The binder covered a patch of methylmalonyl-CoA epimerase from Alphaproteobacteria where a lysine-bearing helix and its adjoining loops lie beside strands with hydrophobic side chains. All structures and binding outcomes here came from computation, and none was measured.

Target sequence: MGIDVKEIIKTDKIDHIGIVVPNIEKALEHYKNVFNKIGSKPIISETQNVKISFIKFSNITLELIEPISEKSPISNFLKKNPLGGMHHIGLEVDDLNNTYSDAKNNDLEPLSKPVKGYHGRDLFFLHPKKMMNTLFEILSKN

The starting binder was a nanobody, numbered sequentially along its chain: QVQLQESGGGLVQPGGSLRLSCAASGTLSAFLTLGWYRQAPGKERELVASIDFALDTDYAESVEGRFTISRDNVKNTLYLQMNSLKPEDTAMYYCRDIVSDSWGQGTQVTVSS

Folding the sequences together gives this model.
Amino acid sequence: MGIDVKEIIKTDKIDHIGIVVPNIEKALEHYKNVFNKIGSKPIISETQNVKISFIKFSNITLELIEPISEKSPISNFLKKNPLGGMHHIGLEVDDLNNTYSDAKNNDLEPLSKPVKGYHGRDLFFLHPKKMMNTLFEILSKN
Amino acid sequence: QVQLQESGGGLVQPGGSLRLSCAASGTLSAFLTLGWYRQAPGKERELVASIDFALDTDYAESVEGRFTISRDNVKNTLYLQMNSLKPEDTAMYYCRDIVSDSWGQGTQVTVSS
């Protein structure tokens, strides 16, 4: 018996895992010691008030994020998790605008209209209550 | 530009409840962090509660356990459920877009026996 099930969001790739940290330089040094992985030079996103670095594995990237002011949109996460933690999972899709429409029409409750992130890619987030209390970032290909 | 409009304030007896609303419109940030602030006469404005784009919250110690912040992303509306109200909660309550530093005009809450 075959049931023709169509996915709401077509994706084959986890692009990154976002990790909020209290101090990105200390986190980078620690991960270098633990994994022998060297992260990218931290960059500052003035629009999001965060410092960001990437540690690339063969299959996914870890995105390390440090809030640099109280206006940062991730400051509440760090306040609740002073040592840091996993914040979101980034999923790459081929057609972001079509995916946004499908998510909206299927009650996945995007948290905003598509917007451009610090990296220049379009993105939106899904409401965590629709995703087993897990924050998913949906983002376009480069 | 962000426009914020508060409603739901009023006069209530100690121990009562109120629900404040803040309608947000205009050019909204994708990483919208909204907060409720209050200002009692002769005092500075203070944060009551905030909620970020990912729904993580922060509460002032004086209101934790009594107040609940929430948001409706479809209506772009911020809420503050205030339970077990005390006379010291009497203040003008303001909605703020923390990222853009935009403020509403305020709604008065008066807790009086």

In the starting model, binder Phe31 in CDR1 and Phe53 in CDR2 both packed against target Pro73 and Phe125. Binder Ser50 and the backbone of Asp56 hydrogen-bonded to target Asn76, while binder Thr57 and Asp58 reached target Lys80 and Lys79, respectively.

## Variant 1: Phe31Tyr and Asp56Ala

Phe31Tyr with Asp56Ala decreased predicted affinity sharply. Binder Phe31 had rested on target Gln48, Pro73 and Phe125, and binder Asp56 on target Asn76 and Phe77. The added hydroxyl may have been hard to bury, or alanine too small, but the variant could not be placed reliably and the two effects were inseparable. The starting design remained the running best.

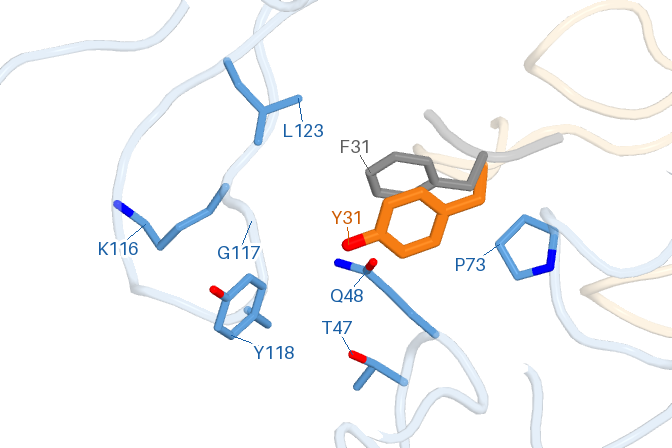
Phe31Tyr is overlaid on the earlier pose near target Gln48, Pro73 and Leu123, with the old side chain gray, the new one orange and target residues blue. These views use one predicted model apiece and draw its polar contacts as dashes; only those that persist from model to model count as bonds in the text.

## Variant 2: Leu55Thr and Asp56Ile

Predicted affinity increased with Leu55Thr and Asp56Ile, and both CDR2 mutations were carried forward. Binder Thr55 lay against target His127, as leucine had. Binder Ile56 kept the backbone hydrogen bond to target Asn76 and extended its packing from Asn76 and Phe77 to Lys80, although binder Thr57 lost a hydrogen bond to that lysine. The extra nonpolar contact may have helped, but neither mutation was tested alone.

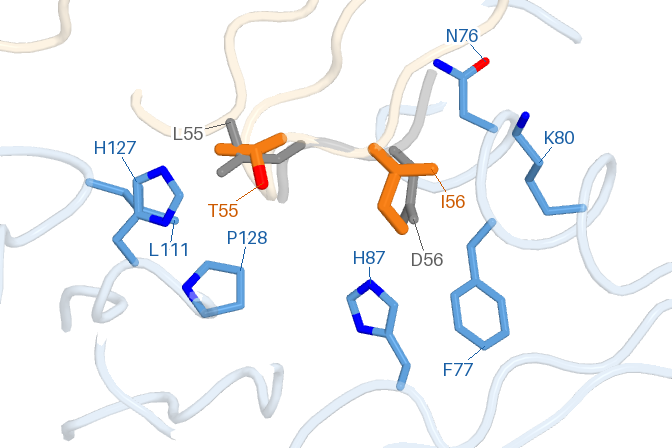
Asp56Ile and Leu55Thr are shown with target Asn76, Phe77, Lys80 and His127.

## Variant 3: Ala30Trp, Ser50Asn and Thr57Gly

Combining Ala30Trp, Ser50Asn and Thr57Gly decreased predicted affinity. Binder Trp30 reached target Phe125 as well as Val115, which alanine had already touched, and binder Asn50 preserved the hydrogen bond to target Asn76. However, binder Gly57 lacked threonine's backbone hydrogen bond to target Lys80, and binder Asp101 lost its salt bridge to target Lys71. These polar losses perhaps outweighed the added aromatic contact.

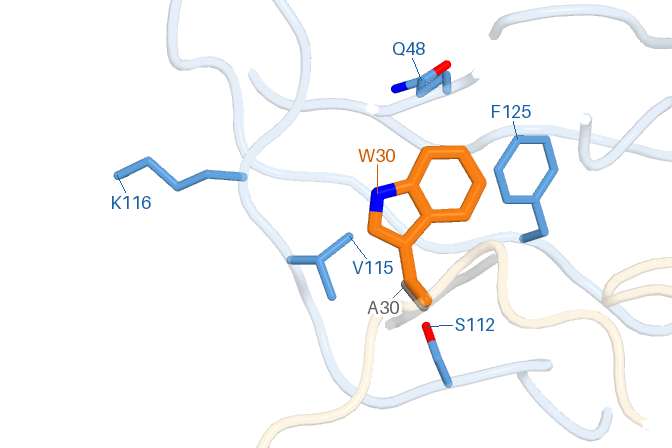
Ala30Trp is shown with target Val115 and Phe125.

## Variant 4: Ile51Tyr, Asp52Tyr and Asp58Tyr

Ile51Tyr, Asp52Tyr and Asp58Tyr together caused a large decrease in predicted affinity. Binder Ile51 and Asp52 had only grazed the target around Asn76, whereas binder Asp58 had formed a salt bridge with target Lys79. No dependable pose emerged, so crowding by the rings and loss of the charge pair both remained possible causes.

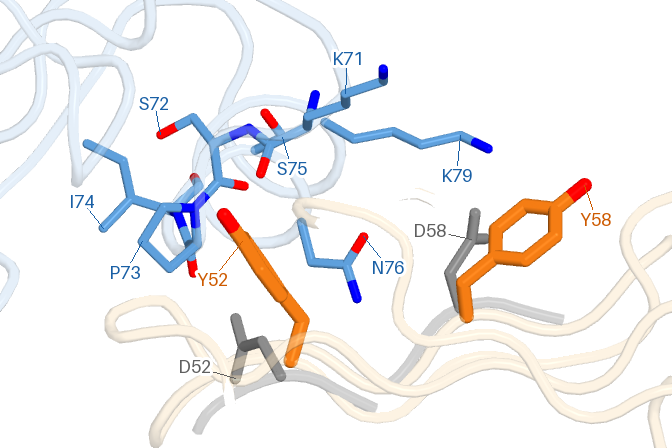
Asp58Tyr and Asp52Tyr are overlaid on the earlier pose near target Pro73, Asn76 and Lys79.

## Variant 5: Leu32Asn

Leu32Asn, in CDR1, increased predicted affinity and joined the running best. Neither side chain touched the target consistently, so the effect was presumably indirect. Neighboring binder Phe31 gained packing on target Val115 and Leu123, and binder framework residue Asn73 exchanged packing on target Leu111 for a hydrogen bond to its backbone. An unfavorable approach between binder Arg96 and target Lys71, both positive, also disappeared. The mutation may have let the loop seat its phenylalanine better.

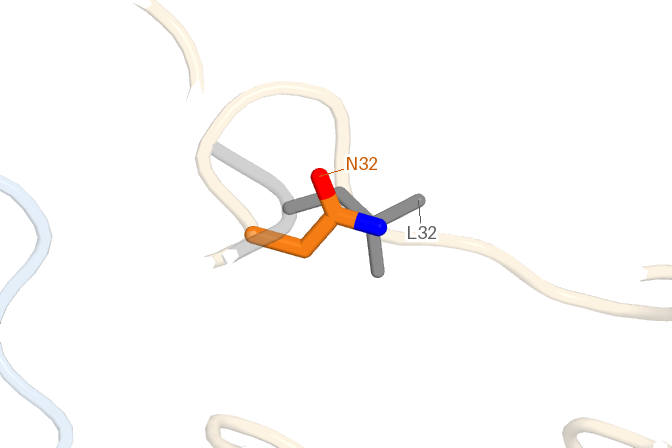
Leu32Asn is shown with no target residue near enough to draw.

## Variant 6: Ser50Pro and Phe53Val

With Ser50Pro and Phe53Val, predicted affinity decreased steeply, and the binder's placement became uncertain. Proline removed the hydroxyl with which binder Ser50 could bond to target Asn76, and it also restricts the backbone. Valine removed the ring that had covered target Pro73 and Phe125. Either change could have been responsible.

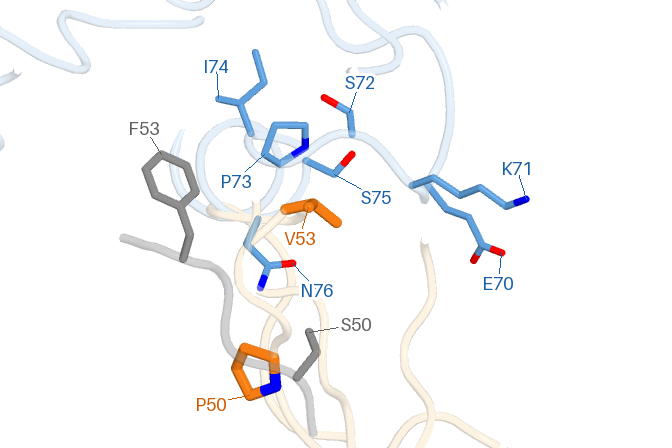
Phe53Val and Ser50Pro are overlaid on the earlier pose near target Pro73 and Asn76.

## Variant 7: Phe53Ile

Phe53Ile alone produced a large decrease in predicted affinity. Binder Ile53 still met target Phe125, but left Pro73 and instead touched Leu111 and Leu135. Binder Phe31 lost target Val115 and Leu123, and binder Arg96 again approached target Lys71. Hydrophobicity was apparently insufficient here: a flat ring probably spans the target's proline and phenylalanine in a way that a branched chain cannot.

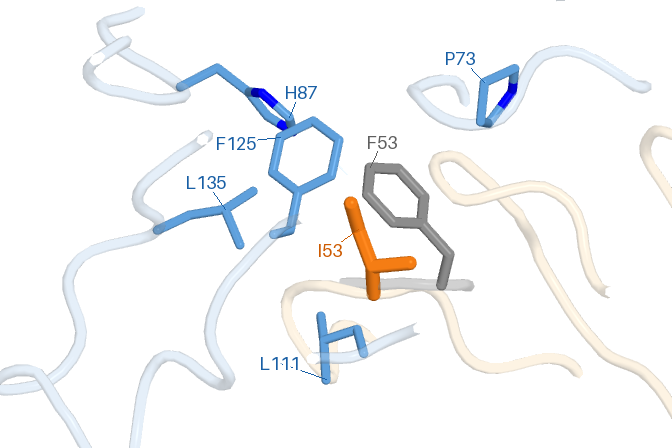
Phe53Ile is shown with target Pro73, Leu111, Phe125 and Leu135.

## Variant 8: Asp52Tyr

Predicted affinity decreased greatly with Asp52Tyr, which yielded no trustworthy pose. Binder Asp52 had made only glancing contact with target Pro73, Asn76 and Phe77, so lost contacts explained little. The aspartate may have supported the shape of CDR2, or tyrosine may have lacked room. This mutation alone could have accounted for the result of variant 4.

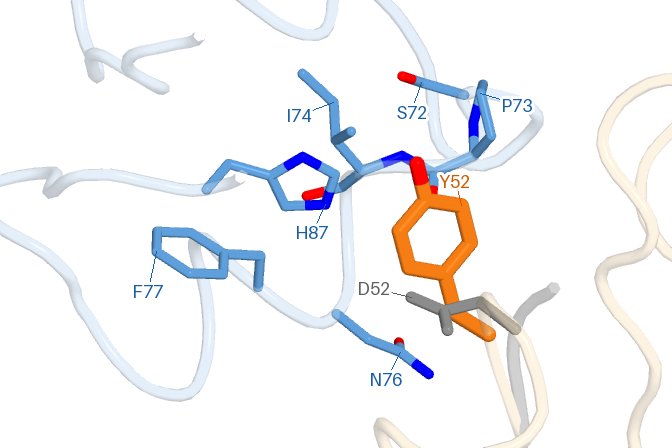
Asp52Tyr is overlaid on the earlier pose near target Pro73, Asn76 and Phe77.

## Variant 9: Asp52Pro and Phe53Asn

The pair Asp52Pro and Phe53Asn decreased predicted affinity by a wide margin and left the binding geometry unresolved. Proline may have distorted the binder's CDR2, while a small polar amide was probably a poor replacement for the ring against target Pro73 and Phe125.

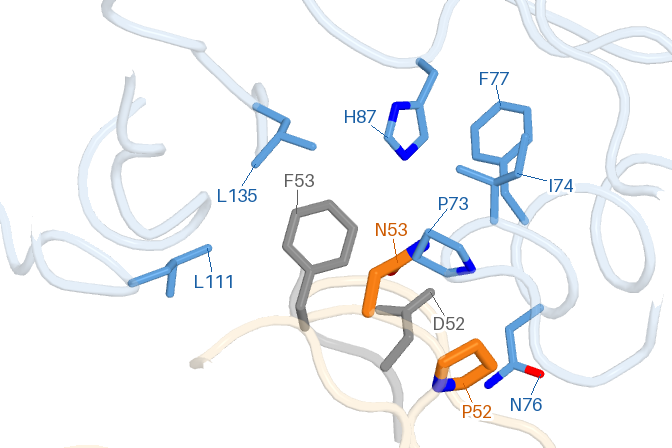
Phe53Asn and Asp52Pro are overlaid on the earlier pose near target Pro73, Asn76 and Phe77.

## Variant 10: Thr55Met, Ile56Asp and Val99Leu

Thr55Met, Ile56Asp and Val99Leu increased predicted affinity, and this variant became the running best. Binder Met55 maintained the contact with target His127. Restored binder Asp56 gave up isoleucine's packing but kept the backbone bond to target Asn76, and binder Thr57 regained its hydrogen bond to target Lys80. In CDR3, binder Leu99 brushed target Thr47 and Asn49 in addition to Lys71. No single mutation could be credited, but isoleucine's packing was evidently dispensable in this combination.

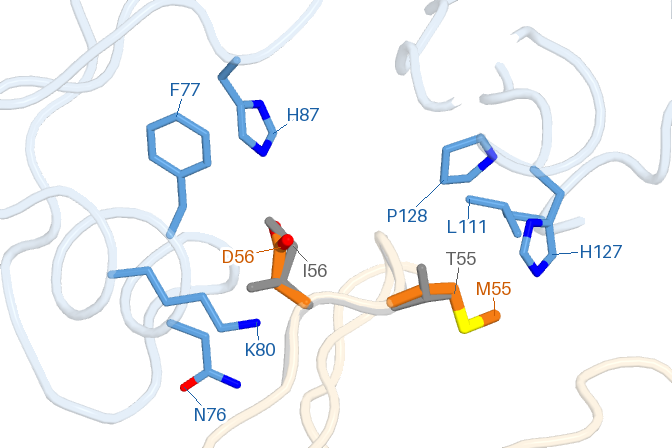
Ile56Asp and Thr55Met are shown with target Asn76, Phe77, Lys80 and His127.

## Variant 11: Asp58Gly

Asp58Gly decreased predicted affinity. Binder Asp58 had packed against target Lys79 and paired with its positive charge, whereas glycine merely skimmed target Asn76. Because this mutation stood alone, it suggested that the acidic side chain contributed, although glycine's flexibility may also have mattered.

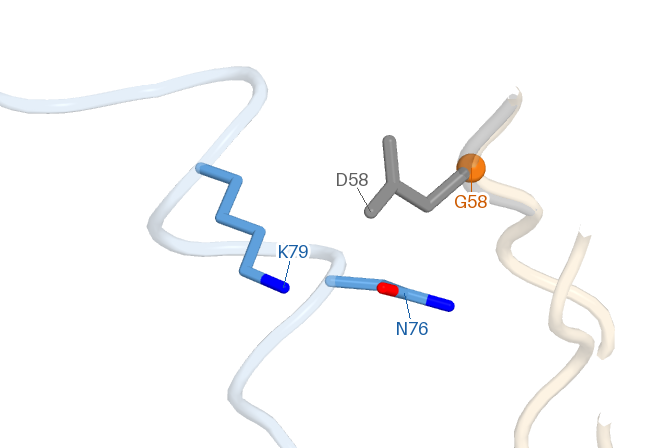
Asp58Gly is shown with target Asn76 and Lys79.

## Variant 12: Ile51Ala, Asp52Ser and Asp56Asn

A large decrease in predicted affinity followed Ile51Ala, Asp52Ser and Asp56Asn. Binder positions 51 and 52 remained in slight contact with the target, and binder Asn56 kept the backbone bond while adding packing on target Asn76 and Phe77. The pose shifted, however, and a salt bridge between binder Arg96 and target Glu70 was lost. Smaller side chains may have weakened the loop's internal support, and removing the acids may have reduced attraction to this lysine-rich surface.

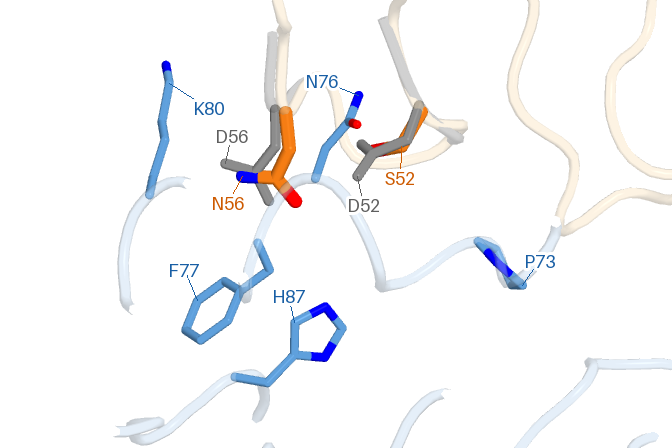
Asp56Asn and Asp52Ser are shown with target Pro73, Asn76, Phe77 and Lys80.

## Variant 13: Asp52Ser and Phe53Arg

Asp52Ser with Phe53Arg decreased predicted affinity markedly, and no convincing complex was obtained. In the running best, binder Phe53 sat against target Pro73, His87 and Phe125. Burying a charge there would probably be costly, although the loss of binder Asp52 could also explain the outcome.

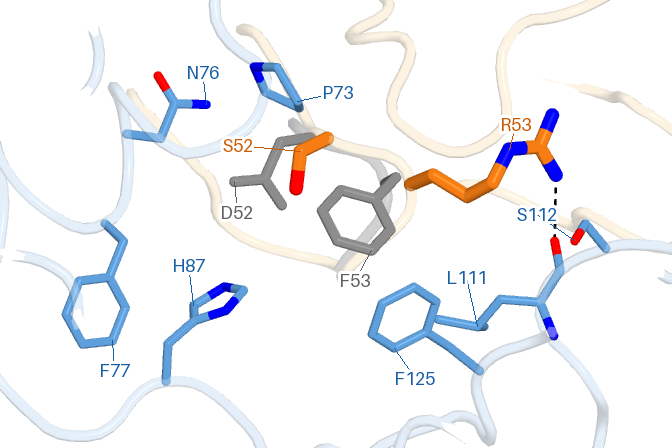
Phe53Arg and Asp52Ser are shown with target Pro73, His87 and Phe125.

## Variant 14: Met55Leu and Ile98Arg

Predicted affinity decreased with Met55Leu and Ile98Arg. Binder Leu55 touched target Leu111 as well as His127. Binder Ile98 had packed on target Glu70 and Lys71; arginine stayed against Lys71 and formed hydrogen bonds to Asn76 and the Glu70 backbone. These added contacts did not explain the decrease, though placing a positive charge beside a lysine may have offset them.

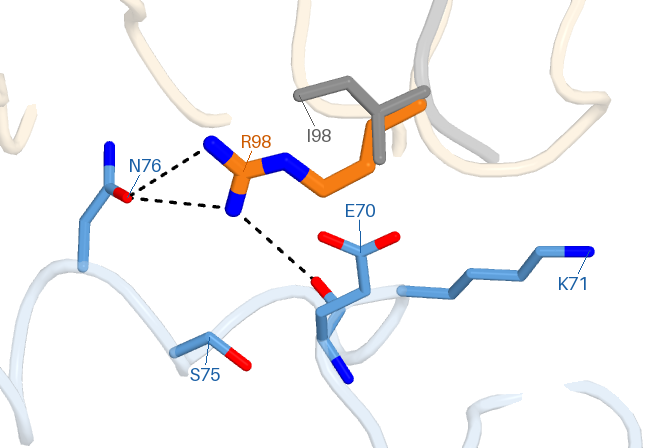
Ile98Arg is shown with target Glu70, Lys71 and Asn76.

## Variant 15: Phe31Gly, Ile51Leu and Asp56Gln

Phe31Gly, Ile51Leu and Asp56Gln led to a steep decrease in predicted affinity, without a reliable pose. Glycine removed the binder ring that had covered target Pro73, Val115, Leu123 and Phe125. That was a plausible cause, but the accompanying mutations near target Asn76 could not be excluded.

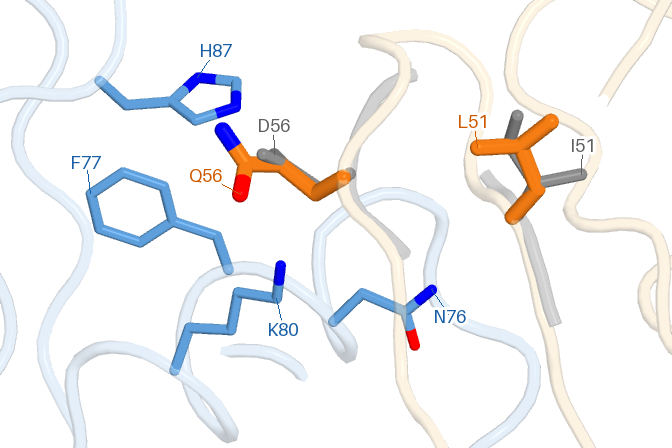
Asp56Gln and Ile51Leu are shown with target Asn76, Phe77 and Lys80.

## Variant 16: Ala54Ile and Ile98Glu

Ala54Ile and Ile98Glu decreased predicted affinity greatly. Binder Ile54 added target Leu111 to alanine's contact with Leu135, but binder Glu98 lost the packing on target Glu70 and scarcely reached Lys71. Binder Thr57 lost a hydrogen bond to target Lys80, and binder Arg96 its salt bridge to target Glu70. Extra bulk may have displaced CDR2, or the new acid may have been repelled by that glutamate.

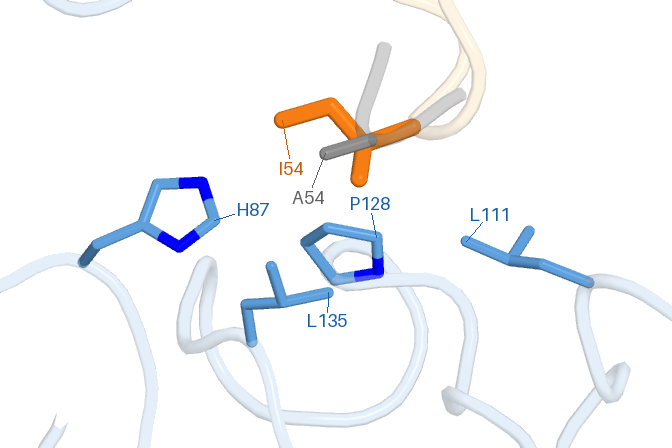
Ala54Ile is shown with target Leu111 and Leu135.

## The overall best design

Variant 10 was the overall best, with a confidently modelled interface and a large increase in predicted affinity over the start. Its net mutations were Leu32Asn, Leu55Met and Val99Leu.

Final sequence: QVQLQESGGGLVQPGGSLRLSCAASGTLSAFNTLGWYRQAPGKERELVASIDFAMDTDYAESVEGRFTISRDNVKNTLYLQMNSLKPEDTAMYYCRDILSDSWGQGTQVTVSS

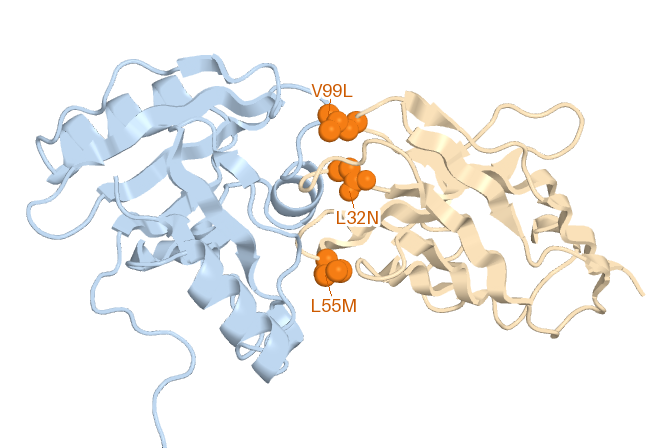
The final complex is shown with the target pale blue, the binder pale orange and side chains that differ from the start as orange spheres.

## What this target wants from a binder

The predictions favored phenylalanines at binder positions 31 and 53, covering the hydrophobic surface around target Pro73 and Phe125. The evidence was firmest at 53, since position 31 was never changed alone. Around this core, they favored an acid at binder position 58 for target Lys79, and retained hydrogen bonds from binder Ser50 and the Asp56 backbone to target Asn76, and from binder Thr57 to target Lys80. The best model also placed binder Met55 on target His127, and binder Arg96 and nonpolar Ile98 by target Glu70.

Residues with little direct contact mattered too: asparagine was preferred to leucine at binder position 32, and every variant that replaced binder Asp52 fared far worse. The predictions argued against replacing that aspartate, removing either aromatic ring or losing the acid at 58. More tentatively, they disfavored bulk at binder position 54 and either charge at 98.